# Variants of a minibinder against a PPM-type phosphatase

The target was a PPM-type phosphatase domain-containing protein from Peptostreptococcaceae.

Target sequence: MIYFSLTDIGQRHEKNEDSFFANIKEYNNVPVGLFIIADGLGGYNYGEYASAKCVEVVKDIIDEHMYNMNFDNLEDDYVKSVICNSIKIANDVIFENPNKTLMGTTLVCALIINEKLYVANVGDSRTYMMSENNLVQITKDNSYVQHLLDEGFIDEKEARTHKDRNKITRAVGFEEQVQVDFYVREVQKDDRILLCSDGLTTMVEDEVIKNILKTSEPKDICEELVKLANDNGGRDNITVISIII

Starting binder sequence: HELERVLKKVEKMNLKEAVEYLTEFLAGVDEDNGLTDDEIFLNYVLGTKIFNVLYGLYKAVSEEEKKKYKAKVKDILKNIARYFMKTPEDRQ

Predicted structure:
Amino acid sequence: MIYFSLTDIGQRHEKNEDSFFANIKEYNNVPVGLFIIADGLGGYNYGEYASAKCVEVVKDIIDEHMYNMNFDNLEDDYVKSVICNSIKIANDVIFENPNKTLMGTTLVCALIINEKLYVANVGDSRTYMMSENNLVQITKDNSYVQHLLDEGFIDEKEARTHKDRNKITRAVGFEEQVQVDFYVREVQKDDRILLCSDGLTTMVEDEVIKNILKTSEPKDICEELVKLANDNGGRDNITVISIII
Amino acid sequence: HELERVLKKVEKMNLKEAVEYLTEFLAGVDEDNGLTDDEIFLNYVLGTKIFNVLYGLYKAVSEEEKKKYKAKVKDILKNIARYFMKTPEDRQ
Repeated sequence: MIYFSLTDIGQRHEKNEDSFFANIKEYNNVPVGLFIIADGLGGYNYGEYASAKCVEVVKDIIDEHMYNMNFDNLEDDYVKSVICNSIKIANDVIFENPNKTLMGTTLVCALIINEKLYVANVGDSRTYMMSENNLVQITKDNSYVQHLLDEGFIDEKEARTHKDRNKITRAVGFEEQVQVDFYVREVQKDDRILLCSDGLTTMVEDEVIKNILKTSEPKDICEELVKLANDNGGRDNITVISIII
Repeated sequence: HELERVLKKVEKMNLKEAVEYLTEFLAGVDEDNGLTDDEIFLNYVLGTKIFNVLYGLYKAVSEEEKKKYKAKVKDILKNIARYFMKTPEDRQ
């Protein structure tokens, strides 16, 4: 298992309010990959704090639990509880700020242990998986257009090009309690995982992402994705993590 | 603040009541270009909460009742997004 990561401020912003973490660490000879992207949201400068704090809290809690984990009989529900509780704690920290200034962040978290991928999502950052040249978005966006699509108010063509496609309906720190979407997949050697903030997906279509994942050298994928997002306008901060099983 | 009051009212309503109340509320909304960035973000957070309450009420009802309110709910959700779910960048 190898990974590459890149974050870029983009073309339209003076600050990068995305935060990320990416690492592979062994625990009792079991390799564990932990990968996190948070896309910060807030009035004046608070988005950078929210995203960074979210990554820090989630990472530290997950790392602590991995230190003492029994990997021989690992239960999916236990992994889910660890990841989801870490996000709920991060939500408490961000929601309960003393200045009562509202802030928040998206969060997508991927944990890879053995031959399983565990993904948690709040917001419209994404995790994709490519297996046998078939790219699938694992996470469902917590967004305005996704809600409209799900209830048949618009179709997929309208959703993809909607002017409001970047409006989110859920974030860490918005409310006293946060709902976390959780996904489990099995992975095989040579499967590819991509985590990204919406700075990529607003500028680059899934078919183009698929072609880059399929054809480019692993070390070049993140740079090519970021360059293309910037060439197409770079409207937002861009963060990508590319993983090969 | 006004959106906080609206949210608390809508949280206690059924779909019919929420549609009637929010239709009247949104008809009186004027776009205000004098908001600070913090006020814009507060509106975004409260707007998403109101959006989620109405969306949840609509999702929970029968398919026959969904057909009755589909057009009105679509319009209300669109106006919530338009008036309140903005970023400071949308103003610029």

Every structure and every effect on binding described here was computed, and none was measured.

## Helix 3, helix 4 and the target surface beneath them

In round 1, the mutation F41->M in binder helix 3 was predicted to strengthen binding. The phenylalanine had lain against target L41, G42, L102, M103 and F174, and methionine kept all but M103. Elsewhere, binder D37, Y44 and P88 gained contacts with target G43, F174 and G42 respectively, while binder D90 lost its salt bridge to target K167. The slimmer, more flexible side chain may have let its neighbours settle closer. This variant became the incumbent.

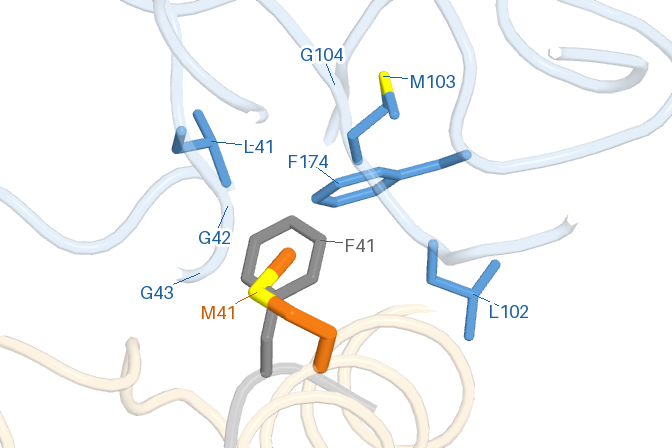
Binder F41->M among target L41, G42, L102, M103 and F174, with the old side chain gray, the new one orange and target residues blue. Each close-up shows one of several predicted models, with close polar atoms joined by dashes; some don't hold up in repeat predictions, and the text doesn't count them.

Round 2 put K70->V into helix 4, and the variant was predicted to bind far more weakly. The lysine had hydrogen-bonded to the backbone of target G152 and rested against target F153. With valine, the binder could not be placed reliably, so its new contacts were unknown. A short, branched side chain cannot supply that bond and suits a helix less well, and either could have mattered. K70 stayed.

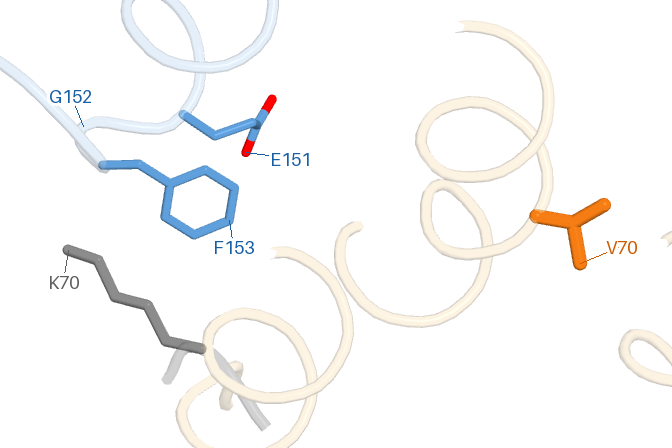
Binder K70->V, laid onto the earlier design's pose, beside target E151, G152 and F153.

Y44->F in binder helix 3 ranked about level with the incumbent in round 3. Removing the hydroxyl cost a hydrogen bond to the backbone of target I168, but the ring still met target I168 and F174, suggesting that packing mattered more than the bond. The tyrosine was retained.

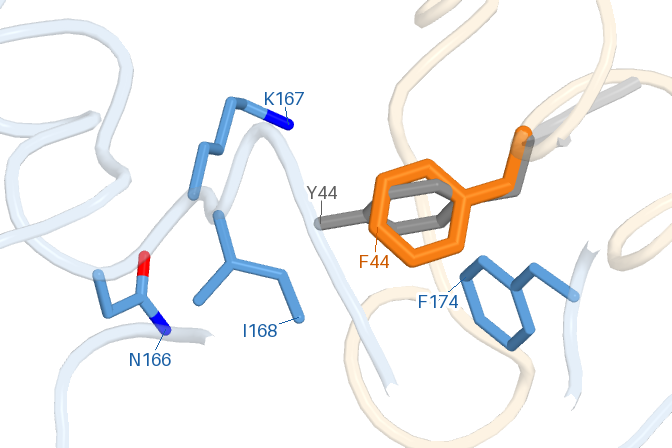
Binder Y44->F near target N166, K167, I168 and F174.

Round 4 tried L42->F on the same helix, with no real change in predicted binding. Leucine and phenylalanine both leaned on target L102, and the larger ring found no further partner. The mutation was not kept.

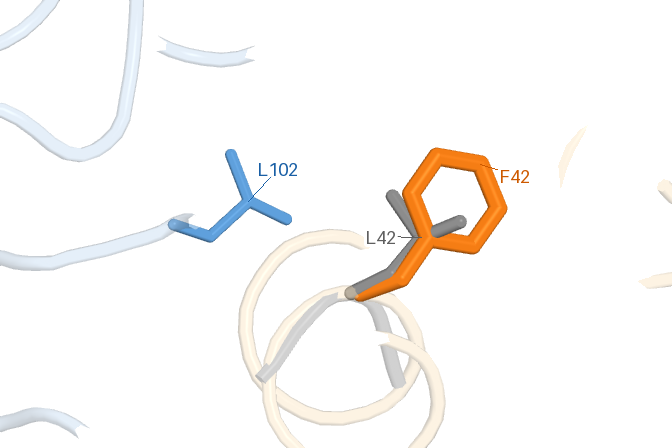
Binder L42->F beside target L102.

In round 5, K78->F in helix 4 was predicted to be tolerated, without gain. Both side chains only grazed target Y144, apparently too distant for useful aromatic stacking, and the lysine remained.

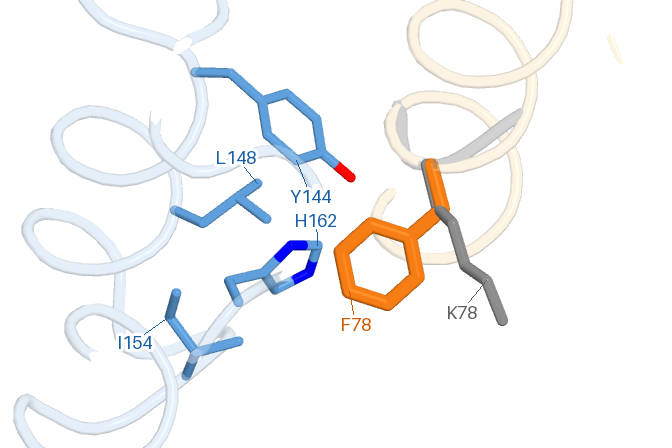
Binder K78->F with target Y144, L148, I154 and H162.

D38->E in helix 3 left the ranking essentially unchanged in round 6. Aspartate had hydrogen-bonded to target T101, whereas the longer glutamate merely brushed target K100, T101 and L102. That bond therefore seemed to contribute little, and the incumbent stood.

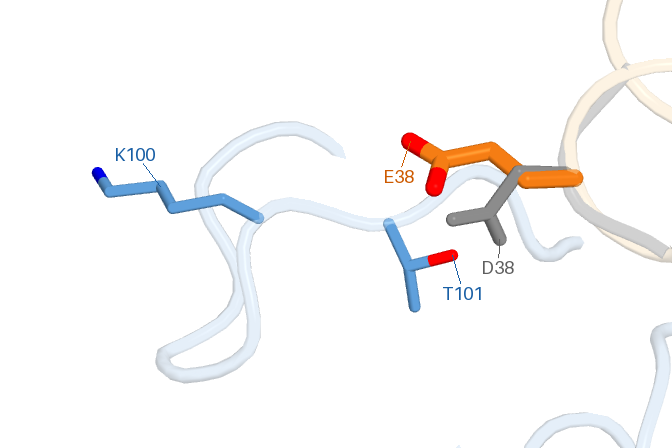
Binder D38->E near target K100 and T101.

## Along the target helix from Y144 to E151

Round 7 introduced L77->F in helix 4, and this design was predicted to bind more tightly. Leucine had scarcely reached target Y144, L148 and F153. Phenylalanine packed against all three and added a backbone hydrogen bond with Y144. Binder K78 also gained a backbone hydrogen bond with target Y144, and binder A81 met target K167, although binder M41 lost touch with target F174. The ring probably filled a hydrophobic hollow that leucine had left partly empty. F77 joined M41 in the incumbent.

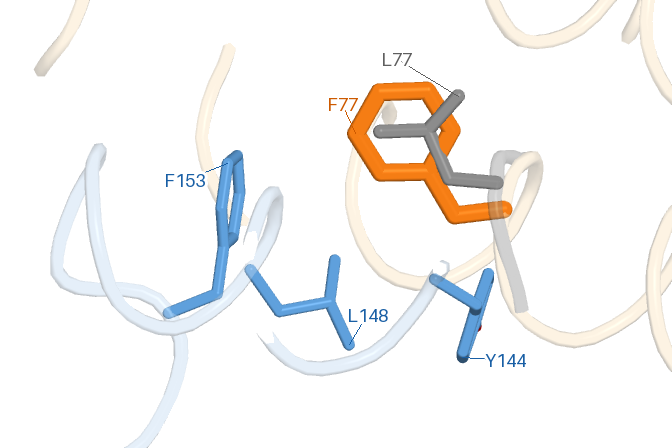
Binder L77->F among target Y144, L148 and F153.

K59->R in helix 3, tested in round 8, was predicted to bind about as well as the incumbent. Arginine lay against target E151 just as lysine had, preserving the charge without adding an interaction, and it was set aside.

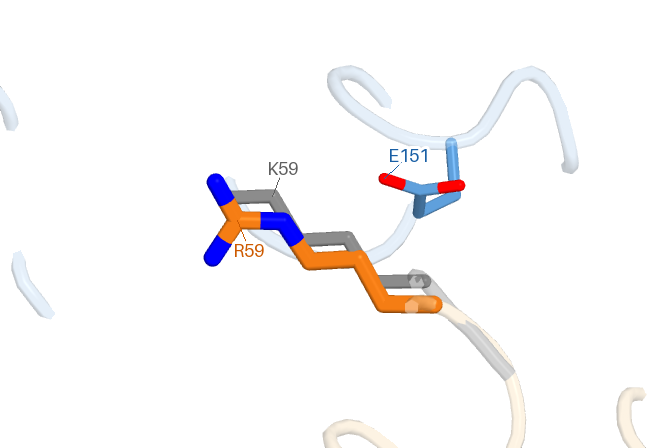
Binder K59->R beside target E151.

In round 9, N52->L in helix 3 was predicted to be advantageous. The asparagine's hydrogen bond to the backbone of target T169 gave way to leucine packing against target H147, and binder M41 regained target F174. An amide must shed water to form an interfacial bond, so a nonpolar, helix-favoring residue may have been the better bargain. The incumbent now carried M41, L52 and F77.

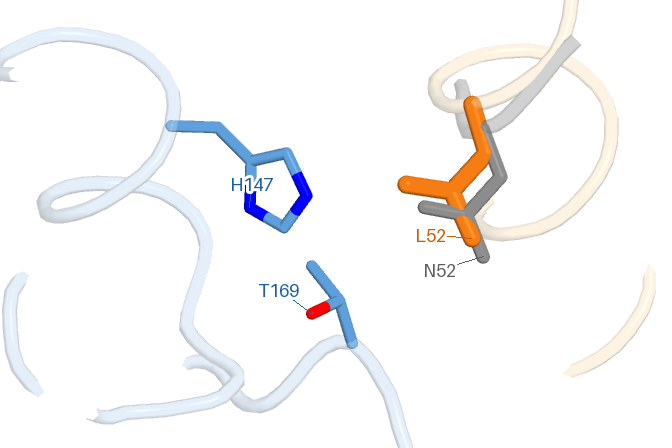
Binder N52->L with target H147 and T169.

## Binder acids facing the target's N-terminal loops

Round 10 made E89->D in the binder's C-terminal loop, and the variant ranked about the same. Either acid sat close to target E17, so shortening the side chain left the like charges together. E89 was kept.

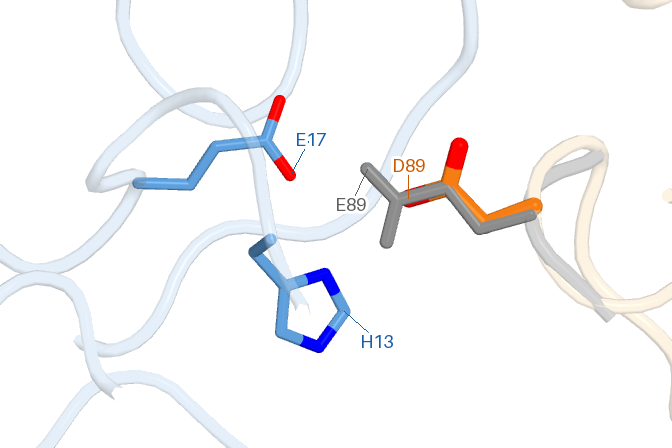
Binder E89->D near target H13 and E17.

D37->E in helix 3 was predicted to be neutral in round 11. Contact with target G43 was replaced by a hydrogen bond to the backbone of target Y44, while the binder's own Y44 stopped packing against target I168. Gain and loss may have cancelled, and the mutation was dropped.

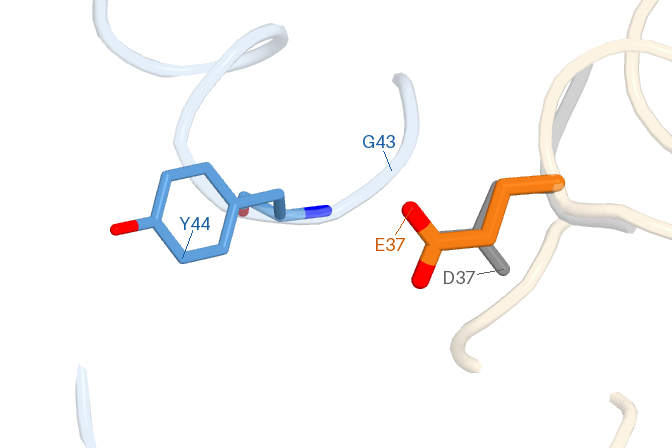
Binder D37->E beside target G43 and Y44.

## The flanks, at target F153 and L102

For K74->Y in helix 4, round 12 predicted little difference in binding. Lysine had both touched target F153 and hydrogen-bonded to its backbone. Tyrosine gave up the bond but covered target L148 as well as F153, perhaps an even exchange. The incumbent kept K74.

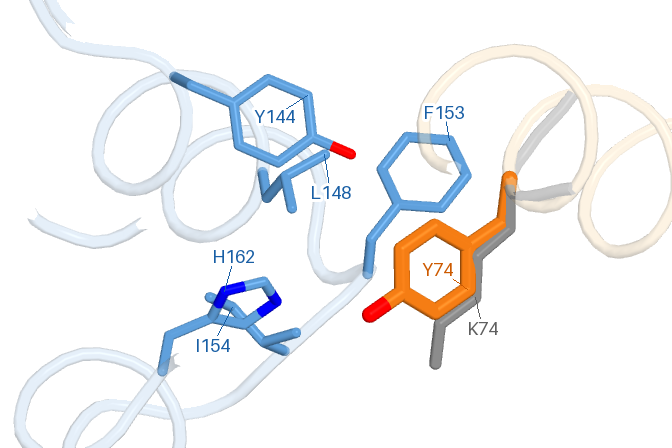
Binder K74->Y among target Y144, L148, F153, I154 and H162.

Round 13 reversed a charge on helix 4 with K78->E, which was predicted to be tolerated. The backbone hydrogen bond with target Y144 survived, though binder Y44 lost its packing against target I168 and binder K74 its bond to target F153. Together with round 5, this suggested that the side chain at 78 mattered little. The glutamate was not adopted.

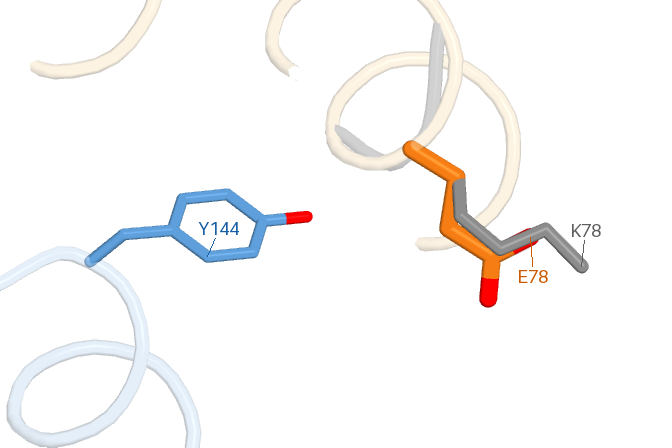
Binder K78->E beside target Y144.

Y55->I in helix 3 ranked alongside the incumbent in round 14. Isoleucine still touched target H147 and E151 but lacked tyrosine's hydrogen bond to the H147 backbone. Binder F51 picked up target L148, possibly offsetting the loss of the salt bridge from binder K66 to target E151 and the bond from binder K74 to target F153. Y55 remained.

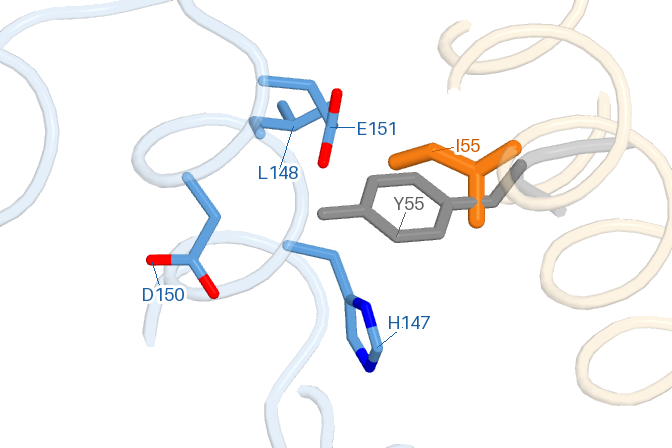
Binder Y55->I with target H147, L148, D150 and E151.

In round 15, L42->E in helix 3 was predicted neither to strengthen nor to weaken binding appreciably. Leucine's packing against target L102 dwindled to a glancing contact. Since leucine, phenylalanine and glutamate all fared alike, this position probably bore little load, and it was left as leucine.

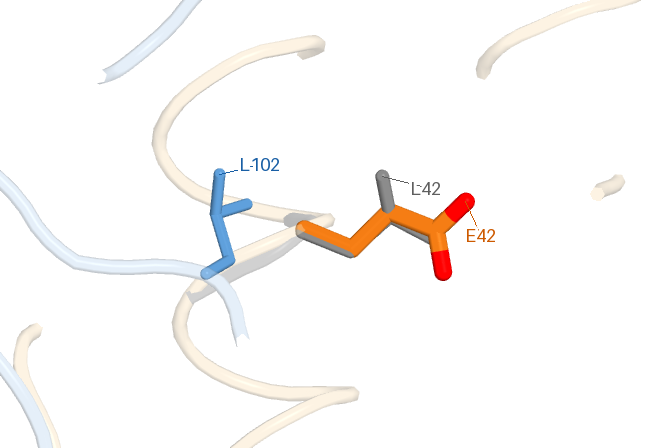
Binder L42->E next to target L102.

V73->F in helix 4 hardly moved the ranking in round 16. The ring contacted only target F153, as valine had, and binder K74 lost its hydrogen bond to that residue's backbone. Unlike position 77, this site apparently offered no gap worth filling, and valine stayed.

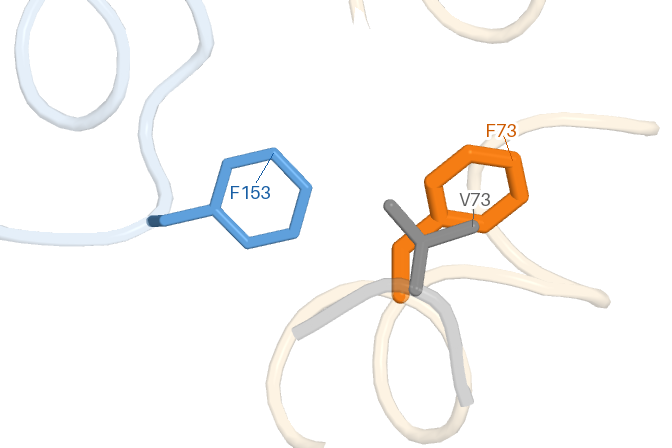
Binder V73->F beside target F153.

Round 17 tested Y55->K in helix 3, and predicted binding was much the same. Lysine kept the packing against target H147 and E151, hydrogen-bonded to H147 and formed a salt bridge with E151. However, binder K66 lost its own bridge to E151, and binder K74 its bond to target F153. One ion pair seemed simply to replace another, and the incumbent was unchanged.

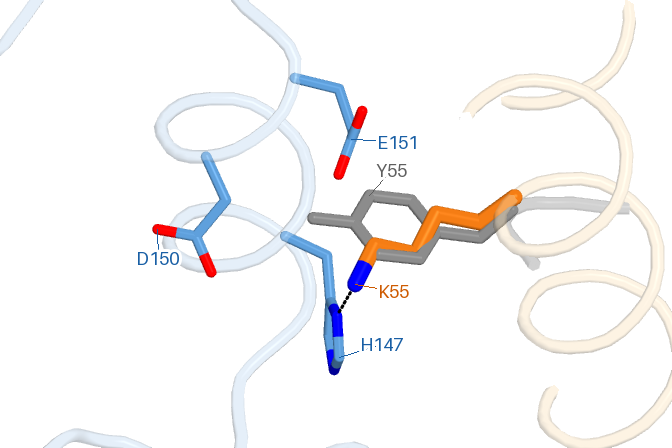
Binder Y55->K near target H147, D150 and E151.

## The binder's C-terminal loop

In round 18, the loop mutation P88->V ranked on a par with the incumbent. Proline had touched target G42 and G43, whereas valine reached only G43, and binder D90 recovered its salt bridge to target K167. These shifts may have balanced, and proline was retained.

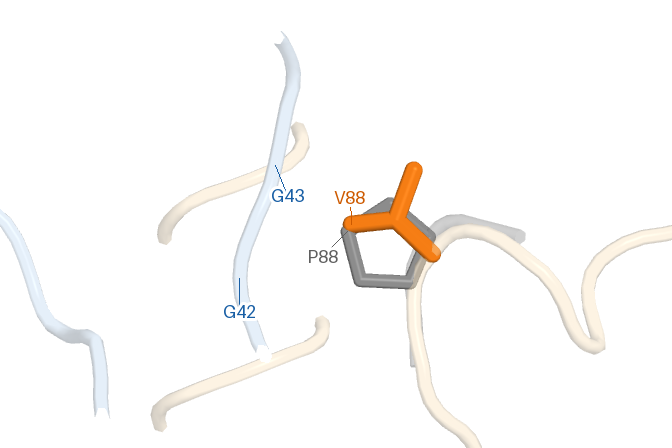
Binder P88->V beside target G42 and G43.

## The interface as a whole

The best design combined F41->M, N52->L and L77->F, and was predicted to bind far better than the start.

Final binder sequence: HELERVLKKVEKMNLKEAVEYLTEFLAGVDEDNGLTDDEIMLNYVLGTKIFLVLYGLYKAVSEEEKKKYKAKVKDIFKNIARYFMKTPEDRQ

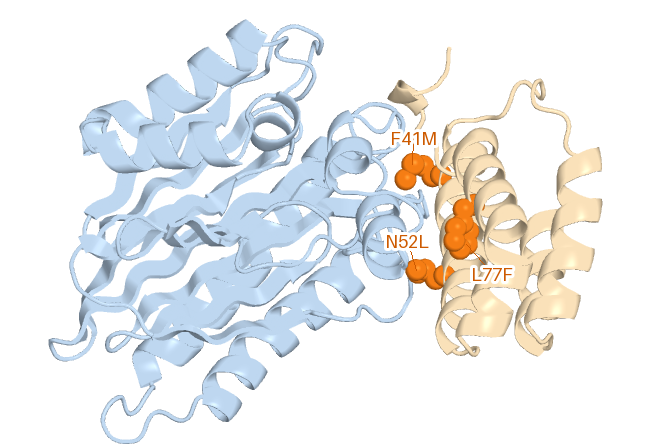
The final complex, with the target pale blue, the binder pale orange and the changed side chains M41, L52 and F77 as orange spheres.

The predictions favored well-fitted nonpolar side chains across two regions of the target. Around target Y144, H147, L148 and F153, they preferred an aromatic ring at binder position 77 and leucine over asparagine at 52. Against target G42, L102 and F174, they preferred flexible methionine to phenylalanine at 41, while either ring tried at binder 44 served to cover target I168. Binder V45, T48 and F51 added packing, and binder K49 paired with target E175, but these were never varied.

Among the polar contacts, the predictions most clearly favored keeping binder K70, whose long side chain reached the backbone of target G152. Valine there was the one substitution plainly to avoid. Hydrogen bonds from binder positions 38, 44, 55 and 74 could each be surrendered at little predicted cost, and extra bulk at 42, 73 or 78 earned nothing. Added size was favored only at 77, where the smaller residue had fallen just short of several hydrophobic partners.